Antibody Design Against Ignisphaera SRP19

The target is the signal recognition particle 19 kDa protein of Ignisphaera: MDAIMDVKILWMHYFDCSLPRRLGRKLPKHLCIERPKPDEILDACKEIGISCEYLENKKYPRIWYKLSGMILAHTAERKYQLLKKIAVIMLKRRRSKTST

The starting antibody Fv, numbered sequentially along each chain, is: VH: EVKLHQSGAELVNPGASVKISCKAPGYSFSSGYIEWVKQRPGHGLEWIGEIYLDSGKANYNEKFKDKATFTADTSSNTAYMQLSSLTSDDSAVYYCAKGLFIYWGQGTTVTVSS VL: DIELTQSPSSMYASLGERVTITCKASQDIKYFLNWFQQKPGKSPKTLIYHADVLEDGVPSRFSGSGSGQDYSLIISSLEFEDMGIYYCLQLYGTKSTFGGGTKLELK

Predicted complex (target, then binder):
């Protein structure tokens, strides 16, 4: 149990602006990300110094008709605080401070 | 939690250069922005610029574009700011920050002798 | 560049008082605004990021609000340890900008 308590499971749909909260979105509209991508979450993890791992092709148990990826985050930080930190970083990165 | 450690205080002559380091022991410096901030004694905070670690690209405040140069060494998890052609106006505390200004270094005092 | 007008530049307040510090941006910055507290001789400490997200370890008497161009930092009941200088920062643009600061002193 101790090792499990230092791992947080983050589903991709937690961040997704395109979903209503009843379908699994966890973040308020000003913090959500439209159609988030796994690499965006992994990059945000790196920025805040957290080891994260993406597991593709997972289905969220109660939304059987939609695929949702799963992120394993190795941290003691509380899950909702972690979601908000990652989301803010993803939002700023989408503002594209470094264009190409 | 990211903890940033900056290099020690510098006492330097006018016209010289100084290089300030910023590192996060135990964490990878492979992604995101390192921000640099100036604060003269008795003054507010002033954004110098940033370096995007993913690409090495930098954005500078226009005021500092001929004064400051940012680099990073990902193998040592260290970012650097070099200040050139120092004058008394450059005497200040300099901060690094990461995670969109959520995490701050302890500051590096630069004193340019008169 | 995006300008931030921080108000007031200084103020006195009594213990237990509700304190409000404001930051007005020259354009819509879409919640990309942080609040910091600075004690003499110390580095800035992040209180609030993205307009209303309280950083870990910051007392719950601190809160942030606002949208568009108008943002506020609120201390619901002032405590002695809250004395210091407060700054806002916008990070919406390609170039970030600090507000001018608010010095908060005990009355």
């Amino acid at each position: 149990m101790d090792a499990i308590m230092d791992v947080k499971i983050l589903w991709m749909h937690y961040f997704d602006c395109s979903l209503p909260r009843r379908l699994g979105r966890k973040l308020p509209k000003h913090l959500c990300i439209e159609r988030p991508k796994p690499d965006e979450i992994l990059d945000a993890c790196k920025e805040i110094g957290i080891s994260c791992e993406y597991l593709e092709n997972k289905k969220y148990p109660r939304i059987w008709y939609k695929l949702s990826g799963m992120i394993l985050a190795h941290t003691a930080e509380r899950k909702y605080q972690l979601l908000k930190k990652i989301a803010v970083i993803m939002l700023k990165r989408r503002r594209s401070k470094t264009s190409t | 939690e990211v903890k940033l450690h900056q290099s020690g205080a510098e006492l330097v002559n006018p016209g010289a250069s100084v290089k300030i380091s910023c590192k996060a022991p135990g964490y990878s410096f492979s992604s995101g922005y390192i921000e640099w901030v100036k604060q003269r004694p008795g003054h507010g905070l002033e954004w110098i610029g940033e370096i995007y670690l993913d690409s090495g690209k930098a954005n500078y405040n226009e005021k500092f574009k001929d004064k400051a140069t940012f680099t990073a060494d990902t193998s040592s998890n260290t970012a650097y700011m070099q200040l050139s052609s120092l004058t008394s106006d450059d005497s200040a505390v300099y901060y690094c920050a990461k995670g969109l200004f959520i995490y701050w270094g302890q500051g590096t005092t630069v004193t340019v002798s008169s | 560049d995006i300008e931030l007008t921080q108000s007031p530049s200084s103020m006195y307040a009594s213990l237990g008082e509700r304190v409000t510090i404001t930051c007005k941006a020259s354009q819509d910055i879409k919640y990309f605004l942080n609040w910091f507290q600075q004690k003499p001789g110390k580095s800035p400490k992040t209180l609030i990021y993205h307009a209303d997200v309280l950083e870990d370890g910051v007392p719950s008497r601190f809160s942030g609000s606002g949208s568009g161009q108008d943002y506020s930092l609120i201390i619901s009941s002032l405590e002695f340890e809250d004395m210091g200088i407060y700054y806002c920062l916008q990070l919406y643009g390609t170039k970030s900008t600090f507000g001018g600061g608010t010095k908060l002193e005990l009355k």

All structures and binding changes here are computed from modelled interfaces, not measured.

We begin with two replacements: Y to R at heavy position 103 and D to S at light position 52. Heavy Y103 rests against target I48 and hydrogen-bonds to target K85, while light D52 hydrogen-bonds to target H30. For this variant, predicted affinity declines sharply, and the complex cannot be reliably modelled. Arginine may be repelled by K85, but either replacement could be responsible.

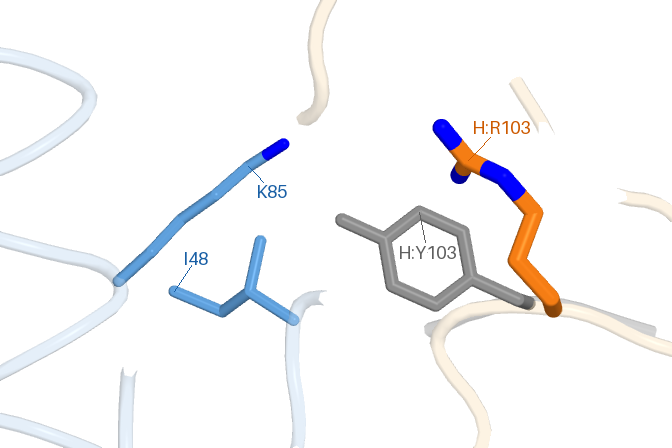
Heavy Y103R near target I48 and K85, with the old side chain gray, the new one orange and the target blue. Dashes in these pictures mark polar contacts in a single prediction; the discussion ignores those that don't recur across predictions.

Next comes Y to I at heavy position 33, where the tyrosine only grazes target E47. This variant is predicted to perform on par with the running best, still the starting design. The backbone of heavy I33 hydrogen-bonds to E47, and heavy K98 gains a salt bridge to it, without evident net benefit.

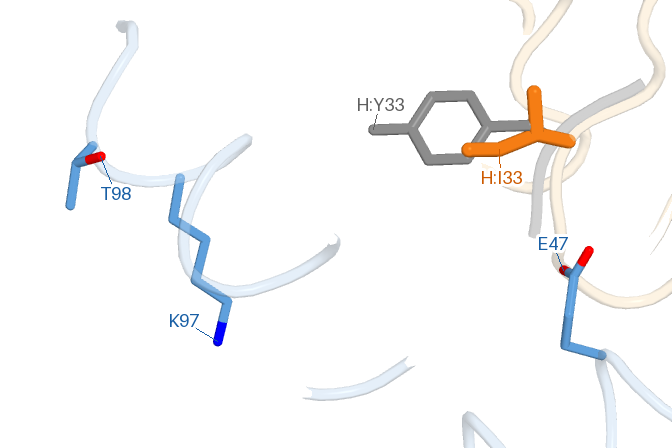
Heavy Y33I near target E47, K97 and T98.

Now take K to Y at heavy position 98 with F to S at light position 32. Heavy K98 brushes target E47, and light F32 lies against target L91, K92 and R95. Set against the running best, the variant's predicted binding is far inferior, and its placement is uncertain. Losing the charge, the ring or both could explain this.

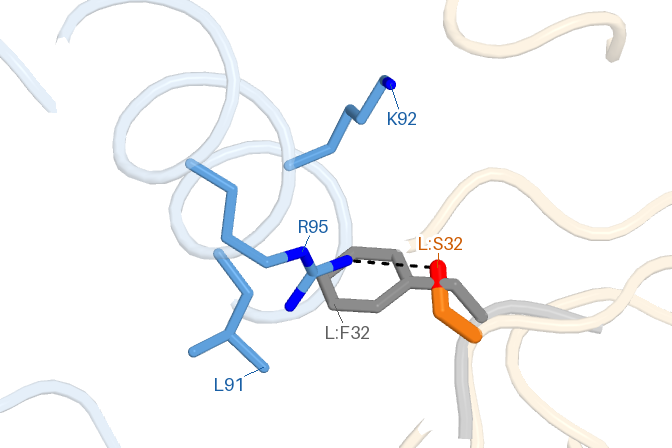
Light F32S near target L91, K92 and R95.

Consider K to R at heavy position 57, which has no lasting contact with the target. Predicted binding by this variant resembles that of the running best. Arginine keeps the charge and likewise finds no partner. The salt bridge from heavy D54 to target R93 disappears at no apparent cost.

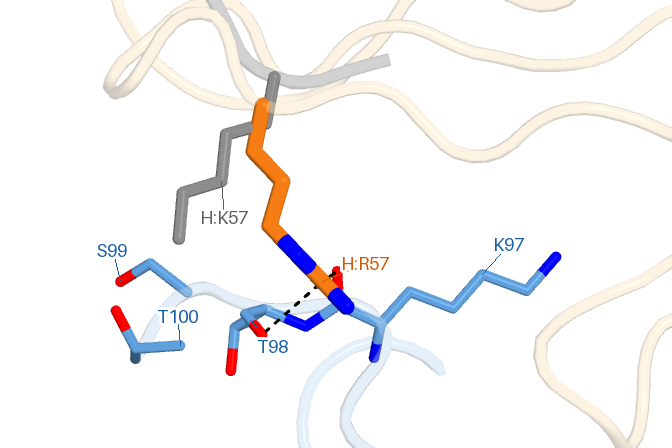
Heavy K57R near target K97, T98, S99 and T100.

In light CDR3, we try Y to I at position 92. The tyrosine lies against target R95 and hydrogen-bonds to it through both backbone and side chain. Predicted affinity improves, and this variant becomes the running best. Isoleucine keeps the packing and the backbone bond, so the hydroxyl seems dispensable. A compact hydrophobic group may fit arginine's aliphatic stem better.

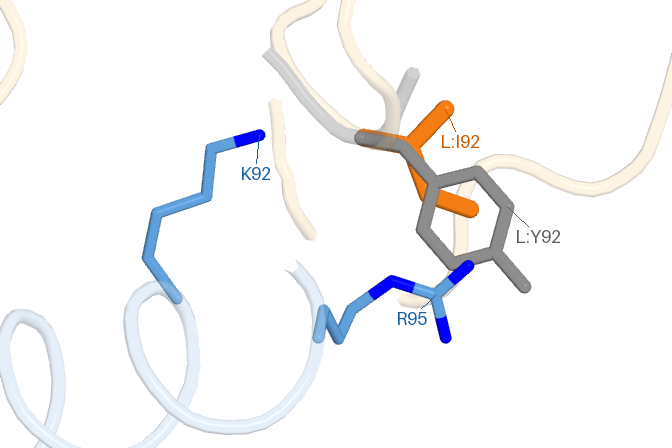
Light Y92I near target K92 and R95.

The next replacement is Y to E at light position 31, whose ring sits against target H30. This variant is predicted to perform far worse than the running best. Glutamate keeps no stable contact, probably because a flexible, charged side chain cannot supply the broad face that histidine rests on.

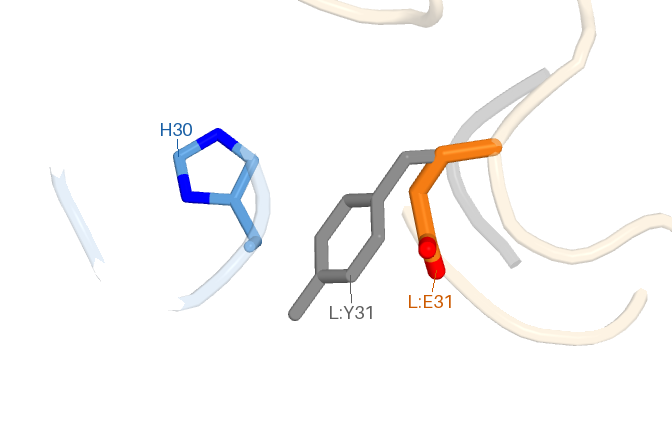
Light Y31E near target H30.

We then pair Y to F at heavy position 52 with I to Y at light position 92. Heavy Y52 now only skims target R93, while light I92 holds target R95. The variant's predicted binding is far inferior, with no dependable binding geometry. Since the starting design accommodates light Y92, suspicion falls on heavy F52, which lacks a polar group to offer R93.

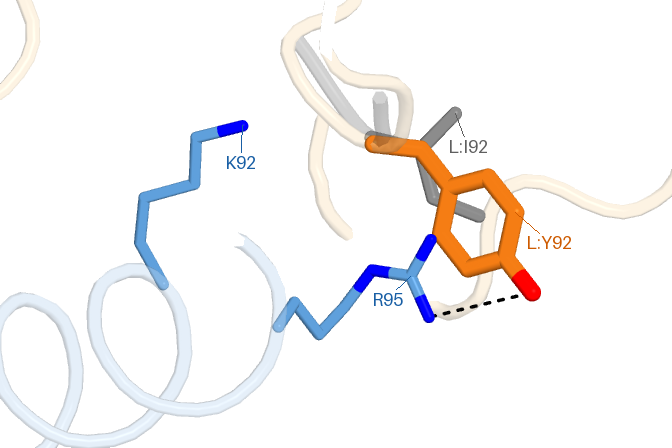
Light I92Y near target K92 and R95.

Another pair is L to W at heavy position 100 and F to Y at light position 32. Heavy L100 nestles against target V88, I89 and K92, and light F32 covers target L91, K92 and R95. Predicted binding trails the running best by a wide margin, and the model finds no convincing arrangement. Both replacements add bulk around K92, so crowding is plausible, though neither is isolated.

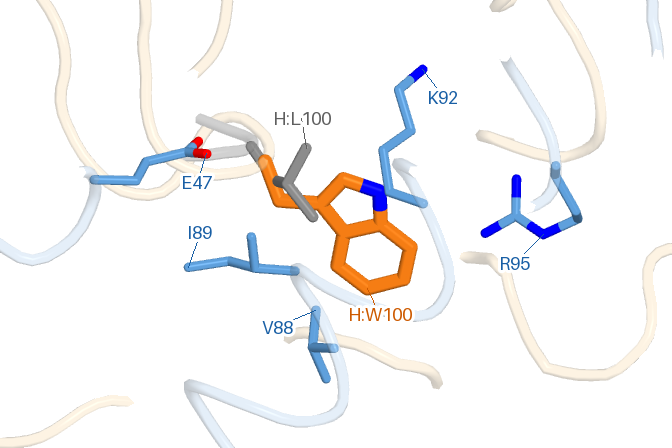
Heavy L100W near target E47, V88, I89, K92 and R95.

Returning to the tyrosine against target H30, we try Y to H at light position 31. For this variant, predicted affinity declines. Histidine still contacts H30, and the loss is smaller than with glutamate. The series suggests that a ring helps here, and that tyrosine's larger one helps more.

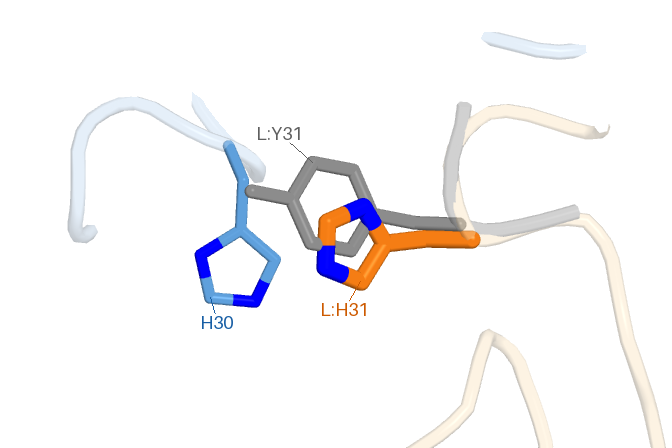
Light Y31H near target H30.

Now F to A at light position 32 is made alone, removing the ring that meets target L91, K92 and R95. The variant is predicted to perform far worse than the running best, and no trustworthy complex emerges. The ring probably anchors the antibody on leucine and the nonpolar stems of the two basic residues. Its loss could also account for the earlier serine result.

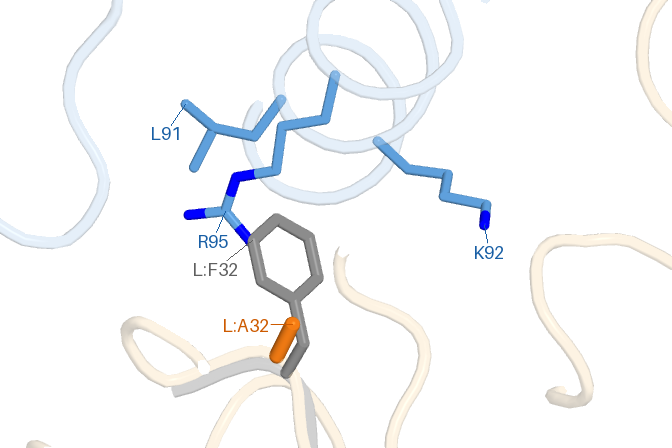
Light F32A near target L91, K92 and R95.

Next is L to Y at light position 54, which has only marginal contact with target Q81. Set against the running best, this variant's predicted binding is inferior. Tyrosine hydrogen-bonds to Q81 through its backbone, so the ring itself adds no evident contact. The contacts do not explain the decline.

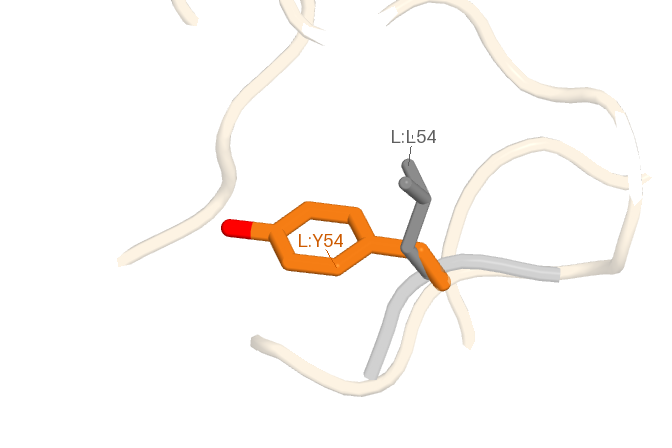
Close-up of light L54Y.

We turn to G to L at light position 93, where the glycine backbone hydrogen-bonds to target K92. Predicted binding by this variant trails that of the running best. The bond survives, so the cost may come from forcing a bulky side chain into a loop that prefers a small residue.

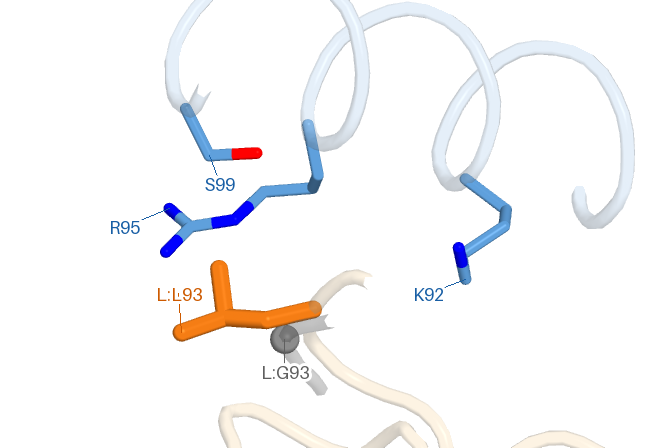
Light G93L near target K92, R95 and S99.

At heavy position 52, we replace Y with D, removing the ring that skims target R93. Predicted affinity improves, and the variant becomes the running best. Aspartate makes no persistent contact, so any explanation is tentative. Its negative charge may suit this basic stretch of the target at a distance, an attraction that neither tyrosine nor phenylalanine offers.

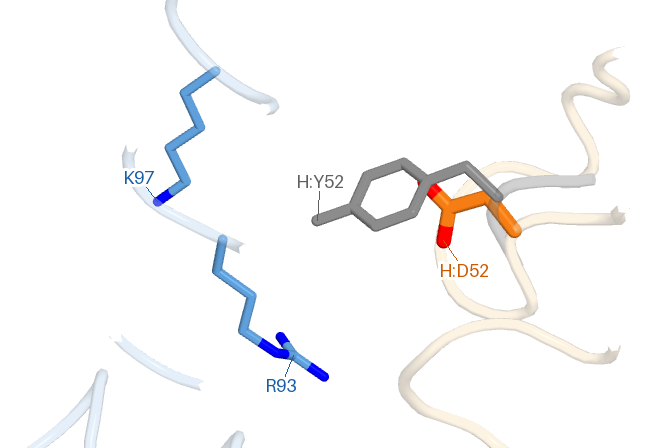
Heavy Y52D near target R93 and K97.

Consider Y to A at heavy position 27, which leans on target G49. This variant is predicted to perform on par with the running best and is not kept. Alanine loses the contact, while heavy S31 gains a hydrogen bond to the backbone of target D43. Either the ring contributes little or the new bond compensates.

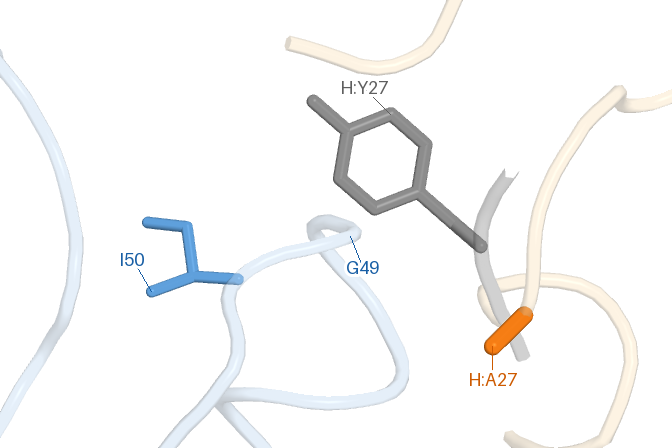
Heavy Y27A near target G49 and I50.

Next we try Y to F at heavy position 33, which lightly meets target E47 and S96. The variant's predicted binding is inferior to that of the running best. Phenylalanine makes the same faint contacts, leaving the loss unexplained. A simple need for the hydroxyl is doubtful, since isoleucine is tolerated in the starting design.

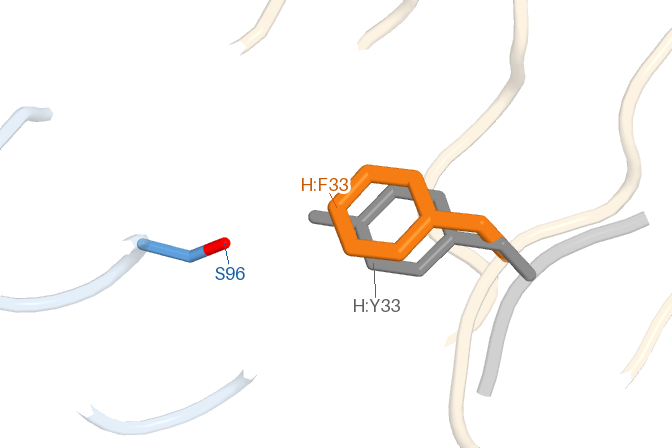
Heavy Y33F near target S96.

Now we combine L to A at heavy position 100 with V to I at light position 53. Heavy L100 contacts target V88, I89 and K92, and light V53 contacts target L31 and K84. Predicted binding surpasses that of the running best, and both replacements are carried forward. Heavy A100 retains only K92, and light I53 only K84. Heavy E35 and E50 gain salt bridges to K92, and heavy Y33 settles against target S96, while heavy-chain contacts with target K85 and the E47 backbone are lost. Alanine may give K92 room to reach the glutamates, but neither replacement is tested alone.

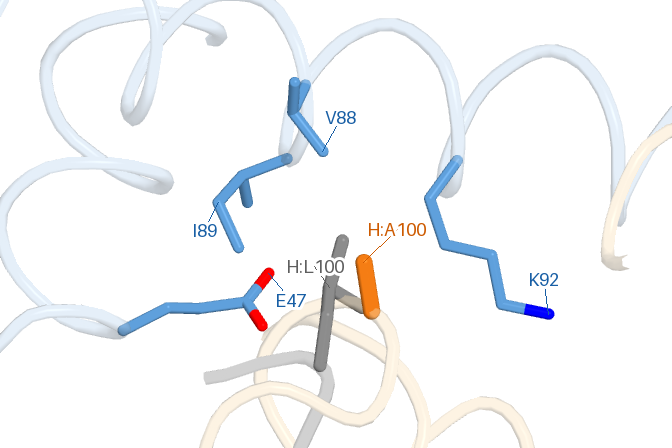
Heavy L100A near target E47, V88, I89 and K92.

In the light chain, we pair I to Y at position 92 with G to S at position 93. Light I92 holds target R95 by packing and a backbone bond, and light G93 grazes target K92, R95 and S96. For this variant, predicted affinity holds steady, so the running best stays. Tyrosine keeps both R95 contacts, while serine finds no steady partner. Light L91 gains contact with K92 as light T94 loses S96, so small shifts may cancel.

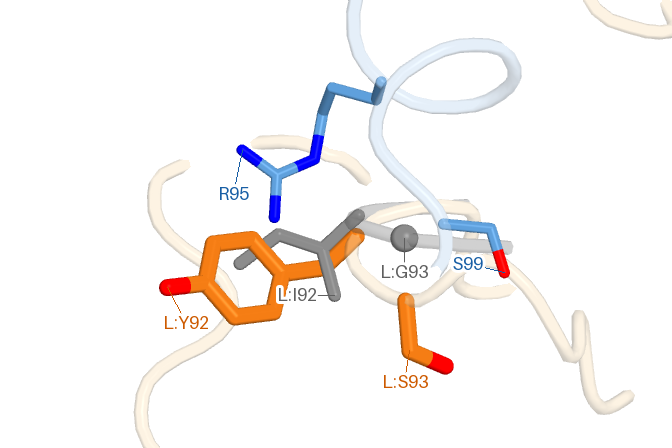
Light I92Y and G93S near target R95 and S99.

The best design overall carries heavy Y52D and L100A with light V53I and Y92I. It has a confidently modelled interface and is predicted to bind far better than the start.

Its sequence is: VH: EVKLHQSGAELVNPGASVKISCKAPGYSFSSGYIEWVKQRPGHGLEWIGEIDLDSGKANYNEKFKDKATFTADTSSNTAYMQLSSLTSDDSAVYYCAKGAFIYWGQGTTVTVSS VL: DIELTQSPSSMYASLGERVTITCKASQDIKYFLNWFQQKPGKSPKTLIYHADILEDGVPSRFSGSGSGQDYSLIISSLEFEDMGIYYCLQLIGTKSTFGGGTKLELK

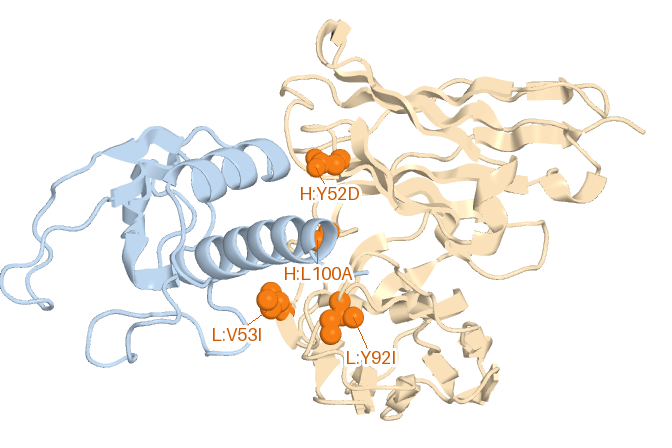
The final complex, with the target pale blue, the antibody pale orange and the changed side chains as orange spheres.

The predictions favor a binder that meets the target's basic helical face with acidic side chains: heavy E35 and E50 for target K92, heavy D54 for target R93, and light E55 and D56 for target K85. Aspartate is also favored at heavy position 52, even without direct contact.

They also favor two aromatic anchors, light F32 on target L91 and R95 and light Y31 on target H30. Target R95 is well served by a backbone bond and hydrophobic packing from light position 92, where isoleucine has an edge that vanishes when tyrosine comes with light S93. A small residue at heavy position 100 is favored, at least alongside light I53.

The predictions argue against shrinking either anchor, against leucine at light position 93 or tyrosine at light position 54, and against phenylalanine at heavy position 33 and probably 52. Added bulk around target K92 and positive charge beside target K85 are also suspect, though that evidence comes only from paired replacements.